The starting design is a 116-residue nanobody posed against an Hpt domain-containing protein from unclassified Flavobacteriaceae, a family of domains best known for passing phosphoryl groups along bacterial signaling relays. Both structures and binding outcomes here were computed, the outcomes being judged from modelled complexes; nothing was measured. Residues are numbered straight along each chain as shown, not by an antibody scheme.

Target sequence: MDTPNLNYIKELSDGDKKFEEKLLSVLKKEFPLELNSFLNNYQKKDYKKSAEDVHKLKHKISILGLVNGYRVATDFENELKLESDSLYESFMQIINQIKLFLKINPL
Starting nanobody: QVQLQESGGGLVQAGGSLRLSCVASGRTSGLLRMVWFRQAPGKERKFVAAIVLSLTRYAESVKGRFTISRDNAKNTVHLQMNSLKPEDTAVYYCHSGSFITKENYWGKGTQVTVSS

This is the structural model for those sequences.
């Protein structure tokens, strides 16, 4: 049931289509940079910096309307601060949904 | 709970400047959009400016004169108001809402008075 969508972006834009397009453009620019930072820090087992990257990524998750995804990302961020990573695969499933969504929805 | 506190209002001559601040405290995660509204006596609250991520949006009446900015480290949003006019006189409110709970948070407001 939790799938990426533009409903919250449209709400935040108050019907301003150009603002909606700009917001989506910001997501497309920032998401890959934040994801790459996360993957690098996670590979190094730097869980503190990985949690900081997850914190940034969960805002993109929420703005794309993923309520359950935001909850998973928050739990993953918290367990990384405690040196645990059991939610990594669940988190990456959410990330992969977003990657596909942003690829399909051109500016 | 989230608490929003505005500051920086006052009395200023037309053509002058003021800088408003809004500090958010409490459970501030999930506050993606920060908005300034204003309300003149006897009128409804009107949109002034918003910031969402790095993007800003302005009411036409304030474009070029007002600038919204955010300091995420301090959970603070600013509204720099230049070239003030008497019609900018209002109580200015800071607003945000939670994506998760759909709760709306309002500050108590700060009075801005522009004399001619």

The nanobody sat mainly on a helical face of the target, using all three of its loops. In CDR1, Leu32 packed on the target's Tyr8, His59 and Ile63, while Arg33 lay on Leu12 and formed a salt bridge with Asp14. In CDR2, Val52, Leu53 and Leu55 covered a greasy patch around the target's Phe19, Leu23, Val26 and Ile63, and Arg57 paired with Asp14 beside Phe19. In CDR3, Phe99 nestled among Tyr8, Ser62, Gly65, Leu66 and Val67, and Ile100 rested on Tyr70. Each mutation below was made in the best design so far, which at first was this one.

The first design carried V52L/F99Y. Where these mutations were made, the binder's predicted affinity was preserved, so neither was kept. Val52 had packed on the target's Phe19 and Leu23; Leu52 swapped Phe19 for Leu12. Tyr99 held on to Tyr8, Gly65 and Val67 but let go of Ser62 and Leu66. Both new side chains were still largely hydrophobic, which probably explains why so little changed.

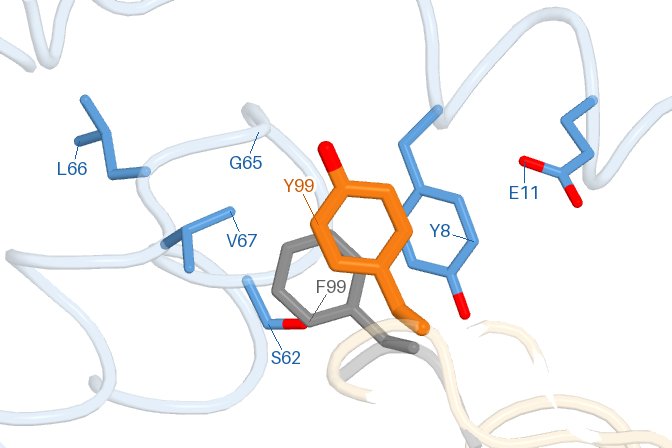
Close-up of F99Y, with the old side chain in gray, the new one in orange and the target's Tyr8, Glu11, Ser62, Gly65, Leu66 and Val67 in blue. Each close-up shows one of several predicted models, with close polar atoms joined by dashes; some don't hold up in repeat predictions, and the text doesn't count them.

Next came S29V, in CDR1. The sequence containing it was predicted to bind the target with unchanged tightness, and the starting design remained the reference. Ser29 had only grazed the target's Tyr70, and Val29 did no more than that. A side chain with so little contact before and after would be expected to matter little.

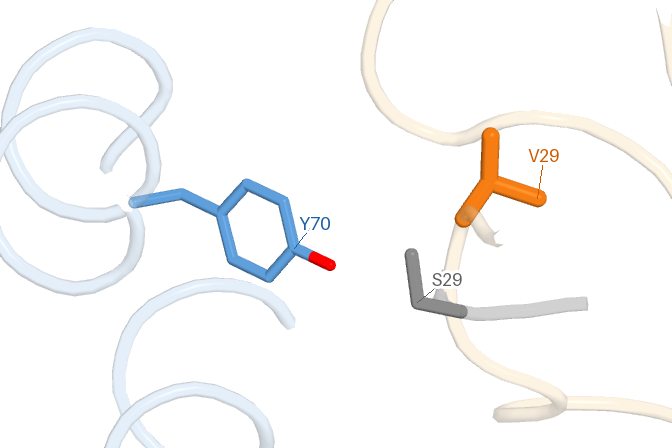
Close-up of S29V beside the target's Tyr70.

The design after that combined V52A/I100T. For binding to the target, the pair was predicted to be harmful, and it was dropped. Val52 had packed on Phe19 and Leu23, and Ile100 on Tyr70. The model of the new complex was too uncertain to read contacts from, so the reason is open, though both mutations trimmed hydrophobic surface. The two effects cannot be separated.

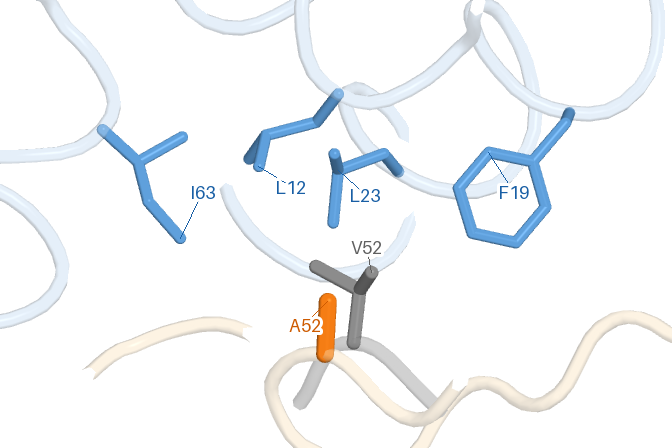
Close-up of V52A, with the target's Leu12, Phe19, Leu23 and Ile63.

S54H, in CDR2, was made alone. The change seemed to help in the predictions, and His54 was carried forward. Ser54 had merely skimmed the target's Val26 and Glu30. His54 packed on Val26 and hydrogen-bonded to Glu30, although Leu53 gave up its contact with Leu23. A larger side chain that is still polar probably suits this spot, where a hydrophobic residue lies next to an acidic one.

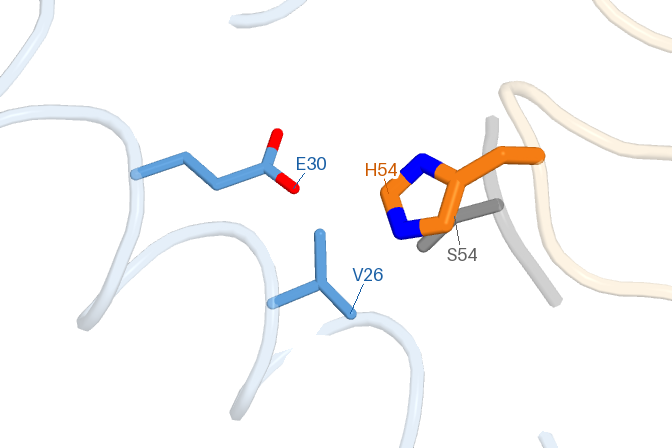
Close-up of S54H, with the target's Val26 and Glu30.

Then came R57E, also alone. Where it was made, the binder's predicted affinity slipped a long way, and Arg57 stayed. Arg57 had packed on Asp14, Asp16 and Phe19 and formed a salt bridge with Asp14. Glu57 kept only Phe19 and placed its negative charge close to Asp16. The neighboring Arg33 also lost its salt bridge with Asp14 and its hydrogen bond to the backbone of Glu11. Repulsion between like charges is the likely cause.

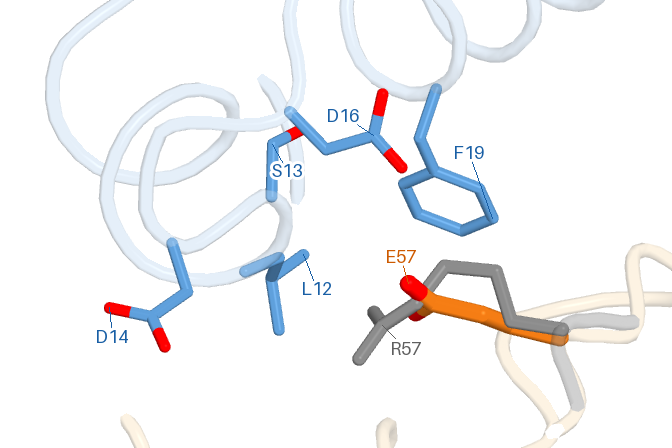
Close-up of R57E, with the target's Leu12, Ser13, Asp14, Asp16 and Phe19.

The next design paired R33N/L55R. The sequence containing both was predicted to bind the target more loosely, and it was set aside. Asn33 still touched Leu12 but lost the salt bridge with Asp14 and the hydrogen bond to Glu11's backbone. Arg55 kept Phe19, Leu23 and Val26 and lost Lys22. Arg57's salt bridge with Asp14 went too. Losing charge pairing at the acidic edge may account for the drop, but the two mutations were never tested apart.

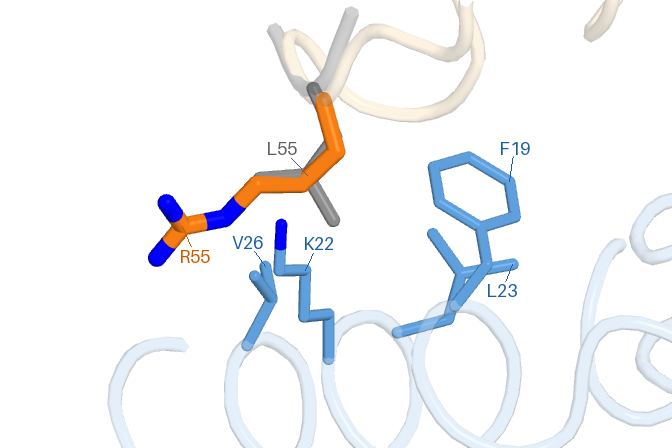
Close-up of L55R, with the target's Phe19, Lys22, Leu23 and Val26.

R33G/H54L followed. For binding to the target, this combination was predicted to be very harmful, and the best design so far stood. Gly33 made no lasting contact with the target, and Leu54 only brushed Glu30, without His54's hydrogen bond or its packing on Val26. Arg57 again lost its salt bridge with Asp14. Glycine has no side chain with which to replace what Arg33 did, which probably contributed, but the blame is shared with H54L.

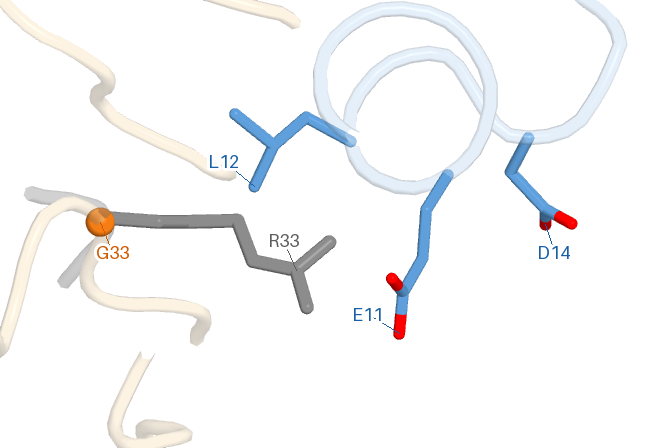
Close-up of R33G, with the target's Glu11, Leu12 and Asp14.

In the next design, L53A/K102R were made together. The change seemed to hurt in the predictions, and Leu53 and Lys102 were retained. Leu53 had packed on the target's Ile63, whereas Ala53 reached nothing reliably. Arg102 kept the salt bridge that Lys102 had made with Glu11. The contacts therefore point toward the lost leucine, though only as an inference.

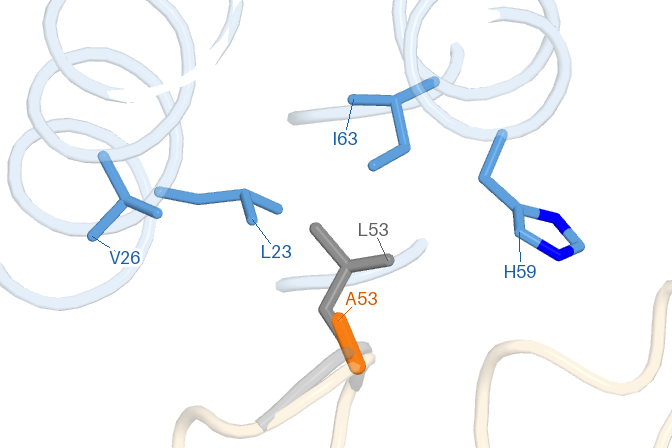
Close-up of L53A, with the target's Leu23, Val26, His59 and Ile63.

R33W/L55W brought in two tryptophans. Where they were made, the binder's predicted affinity fell far, and neither was kept. Arg33's polar contacts with Glu11 and Asp14 were at stake, as was Leu55's packing on Phe19, Lys22, Leu23 and Val26. The modelled complex was not trustworthy enough to show what replaced them. Two bulky rings may simply not fit, but the contacts cannot confirm it.

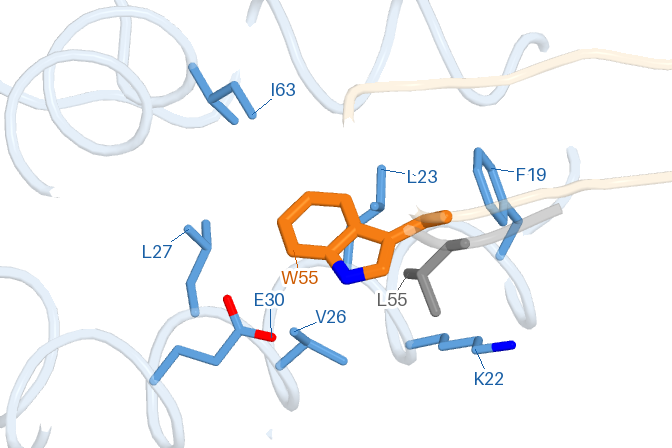
Close-up of L55W, with the target's Phe19, Lys22, Leu23, Val26, Leu27, Glu30 and Ile63.

L53T/L55F altered two neighboring CDR2 leucines. The sequence containing them was predicted to bind the target much more loosely, and both leucines stayed. Leu53 had covered Ile63, and Leu55 had covered Phe19, Lys22, Leu23 and Val26. Here too the modelled pose was unreliable, so the contacts explain neither the loss nor each mutation's share of it.

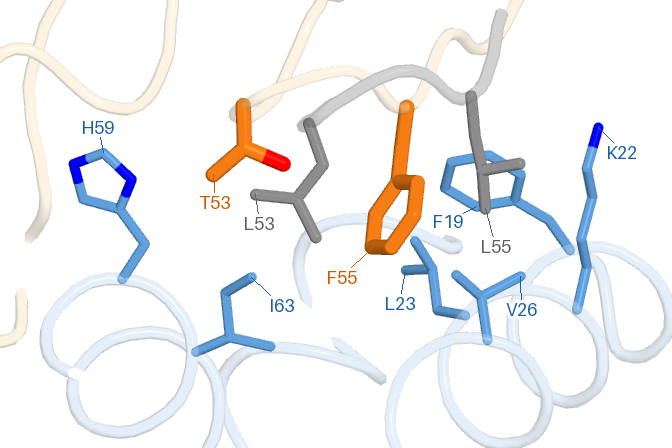
Close-up of L55F and L53T, with the target's Phe19, Lys22, Leu23, Val26, His59 and Ile63.

Another CDR2 pair was L53S/T56I. For binding to the target, it was predicted to be badly harmful, and it went no further. Ser53 lost the packing on Ile63, and Val52 came away from Leu23. Ile56 merely grazed Phe19, as Thr56 had. Arg57 gained a salt bridge with Asp16, evidently not enough to compensate. Putting a small polar side chain against a hydrophobic patch is the likelier fault, though T56I was not tested alone.

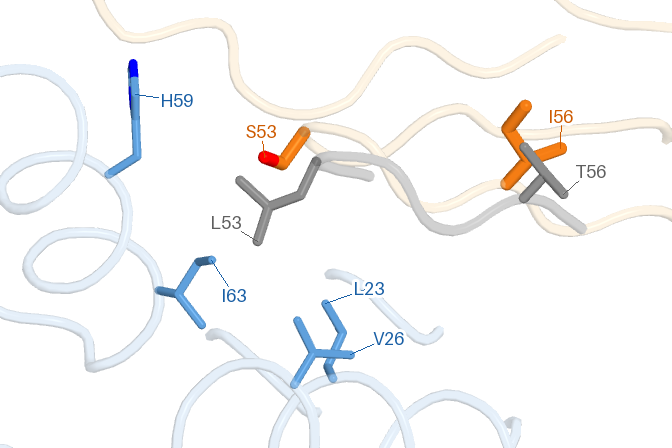
Close-up of L53S and T56I, with the target's Leu23, Val26, His59 and Ile63.

S29W/T56F added two aromatic residues. The change seemed to hurt in the predictions, and the best design so far was unchanged. Trp29 did pack on Tyr70, while Phe56 still only skimmed Phe19. Ser98 newly packed on Tyr8, and Phe99's backbone hydrogen-bonded to Glu11. Against that, Arg33 lost its salt bridge with Asp14 and its hydrogen bond to Glu11's backbone, and Phe99 left Tyr8. The extra aromatic contact probably did not repay those losses.

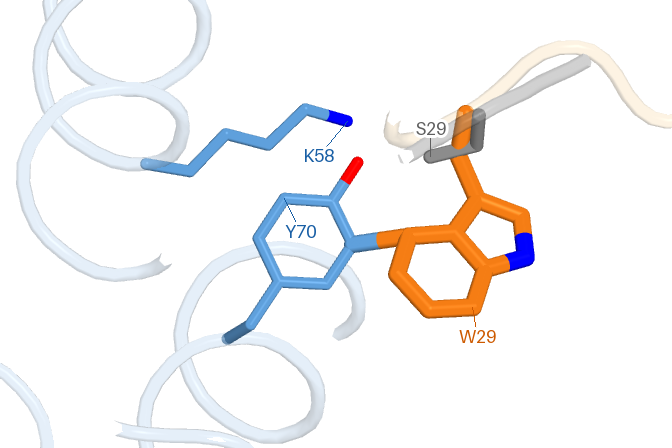
Close-up of S29W, with the target's Lys58 and Tyr70.

R33I isolated position 33. Where it was made, the binder's predicted affinity was preserved, and Arg33 stayed in place. Ile33 packed on Tyr8 and Leu12 but had no charge to offer Asp14. Arg57 lost its own salt bridge there while gaining a hydrogen bond to Leu12's backbone. Ile100 picked up Val67, and Phe99 dropped Ser62 and Leu66. Added hydrophobic packing may have offset the lost charge pairing.

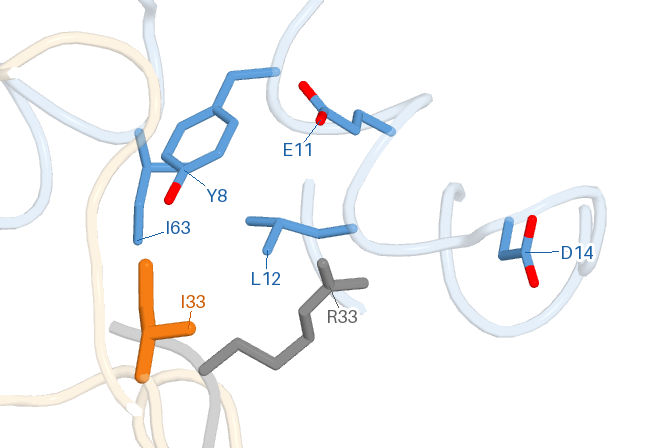
Close-up of R33I, with the target's Tyr8, Glu11, Leu12, Asp14 and Ile63.

S29D/K102R came next. The sequence containing both was predicted to bind the target more tightly, so Asp29 and Arg102 were carried forward. Ser29 had just grazed Lys58 and Tyr70; Asp29 formed a salt bridge with Lys58 and both packed on and hydrogen-bonded to Tyr70. Arg102 lost Lys102's salt bridge with Glu11 in this model. The opposite charges at position 29 and Lys58 are the likelier source of the gain, though the pair was not split.

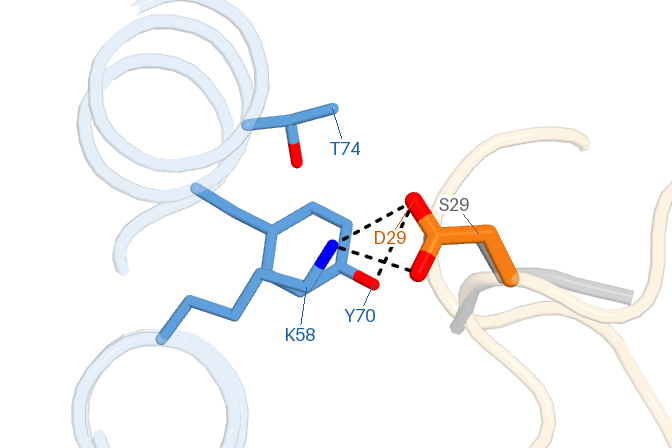
Close-up of S29D, with the target's Lys58, Tyr70 and Thr74.

R57T returned to position 57, alone. For binding to the target, it was predicted to be harmful, and Arg57 was retained. Thr57 still packed on Phe19 but lost Asp14 and Asp16, and Arg33 again lost its salt bridge with Asp14 and its hydrogen bond to Glu11's backbone. An uncharged side chain cannot pair with the acidic residues here, which fits the decline.

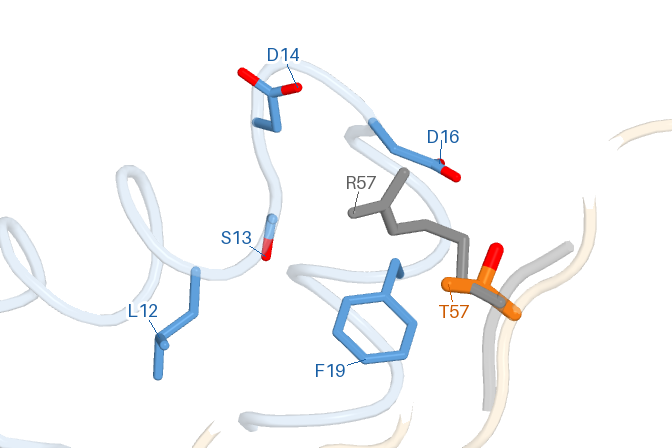
Close-up of R57T, with the target's Leu12, Ser13, Asp14, Asp16 and Phe19.

R33K/T56G were made together. The change seemed to help in the predictions, and Lys33 and Gly56 joined the best design so far. Lys33 kept the salt bridge with Asp14, the packing on Leu12 and the hydrogen bond to Leu12's backbone, losing only the one to Glu11's backbone. Gly56 brushed Phe19 much as Thr56 had. These contacts show how binding could be maintained, but not why it improved.

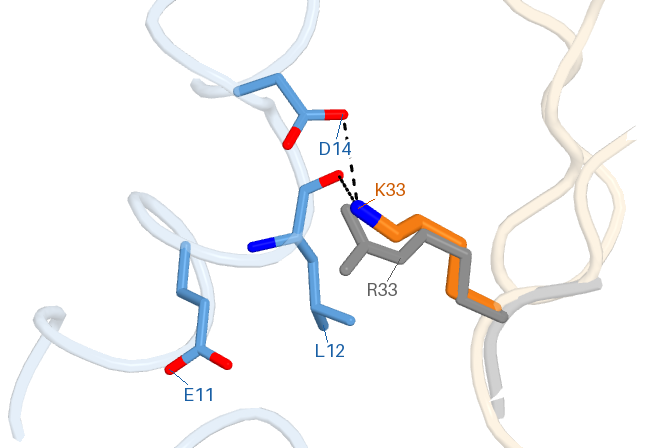
Close-up of R33K, with the target's Glu11, Leu12 and Asp14.

The next design carried L32I/N104Q. Where they were made, the binder's predicted affinity climbed, and both were carried forward. Ile32 kept Leu32's packing on Tyr8 and Ser62, gave up His59, and gained Leu12 and Ile63. Residue 104 had no lasting contact with the target as either Asn or Gln. More contact with hydrophobic neighbors at position 32 may explain the gain, but N104Q was never tested separately.

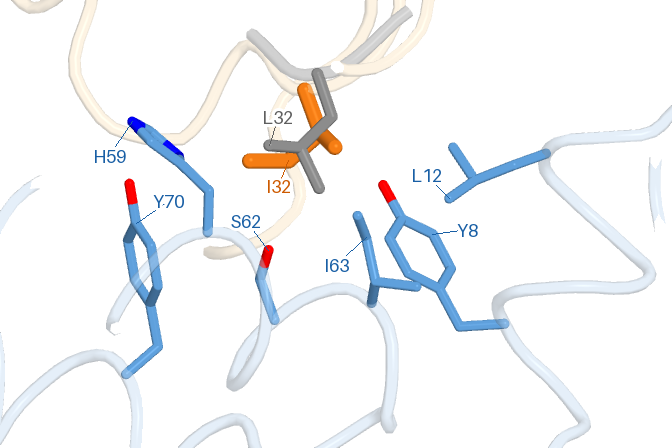
Close-up of L32I, with the target's Tyr8, Leu12, His59, Ser62, Ile63 and Tyr70.

Last came D29S/I32F. The sequence containing them was predicted to bind the target far more loosely, so Asp29 and Ile32 stayed. Ser29 kept a hydrogen bond to Tyr70 but lost the salt bridge with Lys58 and the hydrogen bond to Thr74. Phe32 gained His59 and Tyr70 at the expense of Leu12 and Ile63, and Lys33 lost its hydrogen bond to Leu12's backbone. Losing the charge pair probably mattered, but I32F shares the responsibility.

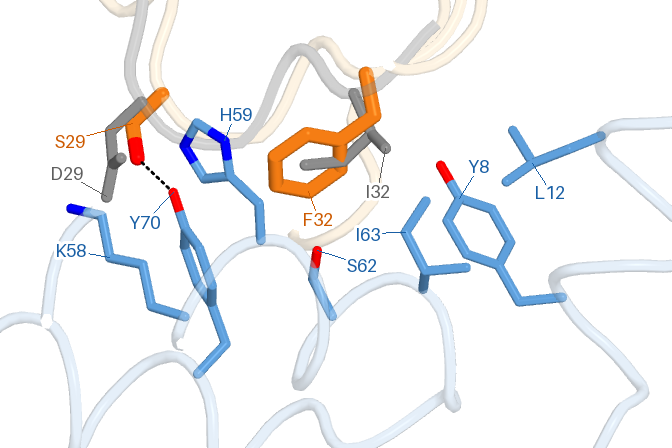
Close-up of I32F and D29S, with the target's Tyr8, Leu12, Lys58, His59, Ser62, Ile63 and Tyr70.

The best design overall was therefore the one with S29D/L32I/R33K/S54H/T56G/K102R/N104Q, predicted to bind far better than the start.

Final nanobody: QVQLQESGGGLVQAGGSLRLSCVASGRTDGLIKMVWFRQAPGKERKFVAAIVLHLGRYAESVKGRFTISRDNAKNTVHLQMNSLKPEDTAVYYCHSGSFITREQYWGKGTQVTVSS

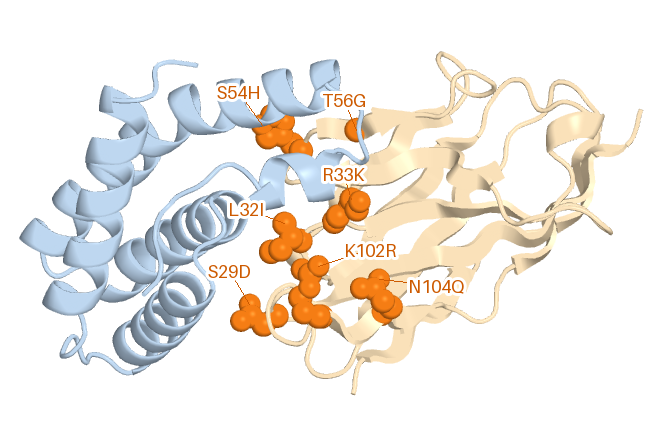
The whole final complex, with the target in pale blue, the binder in pale orange and the side chains that differ from the start as orange spheres.

Taken together, the predictions favor a binder that keeps a hydrophobic center and places charges to match the target around it. In CDR2, that center is Val52, Leu53 and Leu55, set against the target's Leu12, Phe19, Leu23, Val26 and Ile63. Every design that replaced Leu53 with Ala, Thr or Ser, or Leu55 with Arg, Trp or Phe, was predicted to be worse, though always alongside a second mutation. Leucine at 52 appeared tolerable. In CDR3, Phe99 and Ile100 complete the hydrophobic surface, with Tyr apparently acceptable at 99.

Around that center, the clearest need is a positive charge at position 57, facing Asp14 and Asp16: Thr was worse there and Glu far worse, each tested alone. Position 33 is more forgiving. Lys appeared in an improved design and Ile alone held level, whereas Asn, Gly and Trp appeared only in designs that lost ground. His54, tested alone, suits Val26 and Glu30. Asp29 probably suits Lys58 and Tyr70, and Ile32 seems a good match for Tyr8, Leu12 and Ile63, but both arrived with partners. The contributions of Gly56, Arg102 and Gln104 remain unresolved.

What the predictions advise against is negative charge near Asp14 and Asp16, small or polar replacements for the CDR2 leucines, and large aromatic residues added in the hope that more surface alone will help.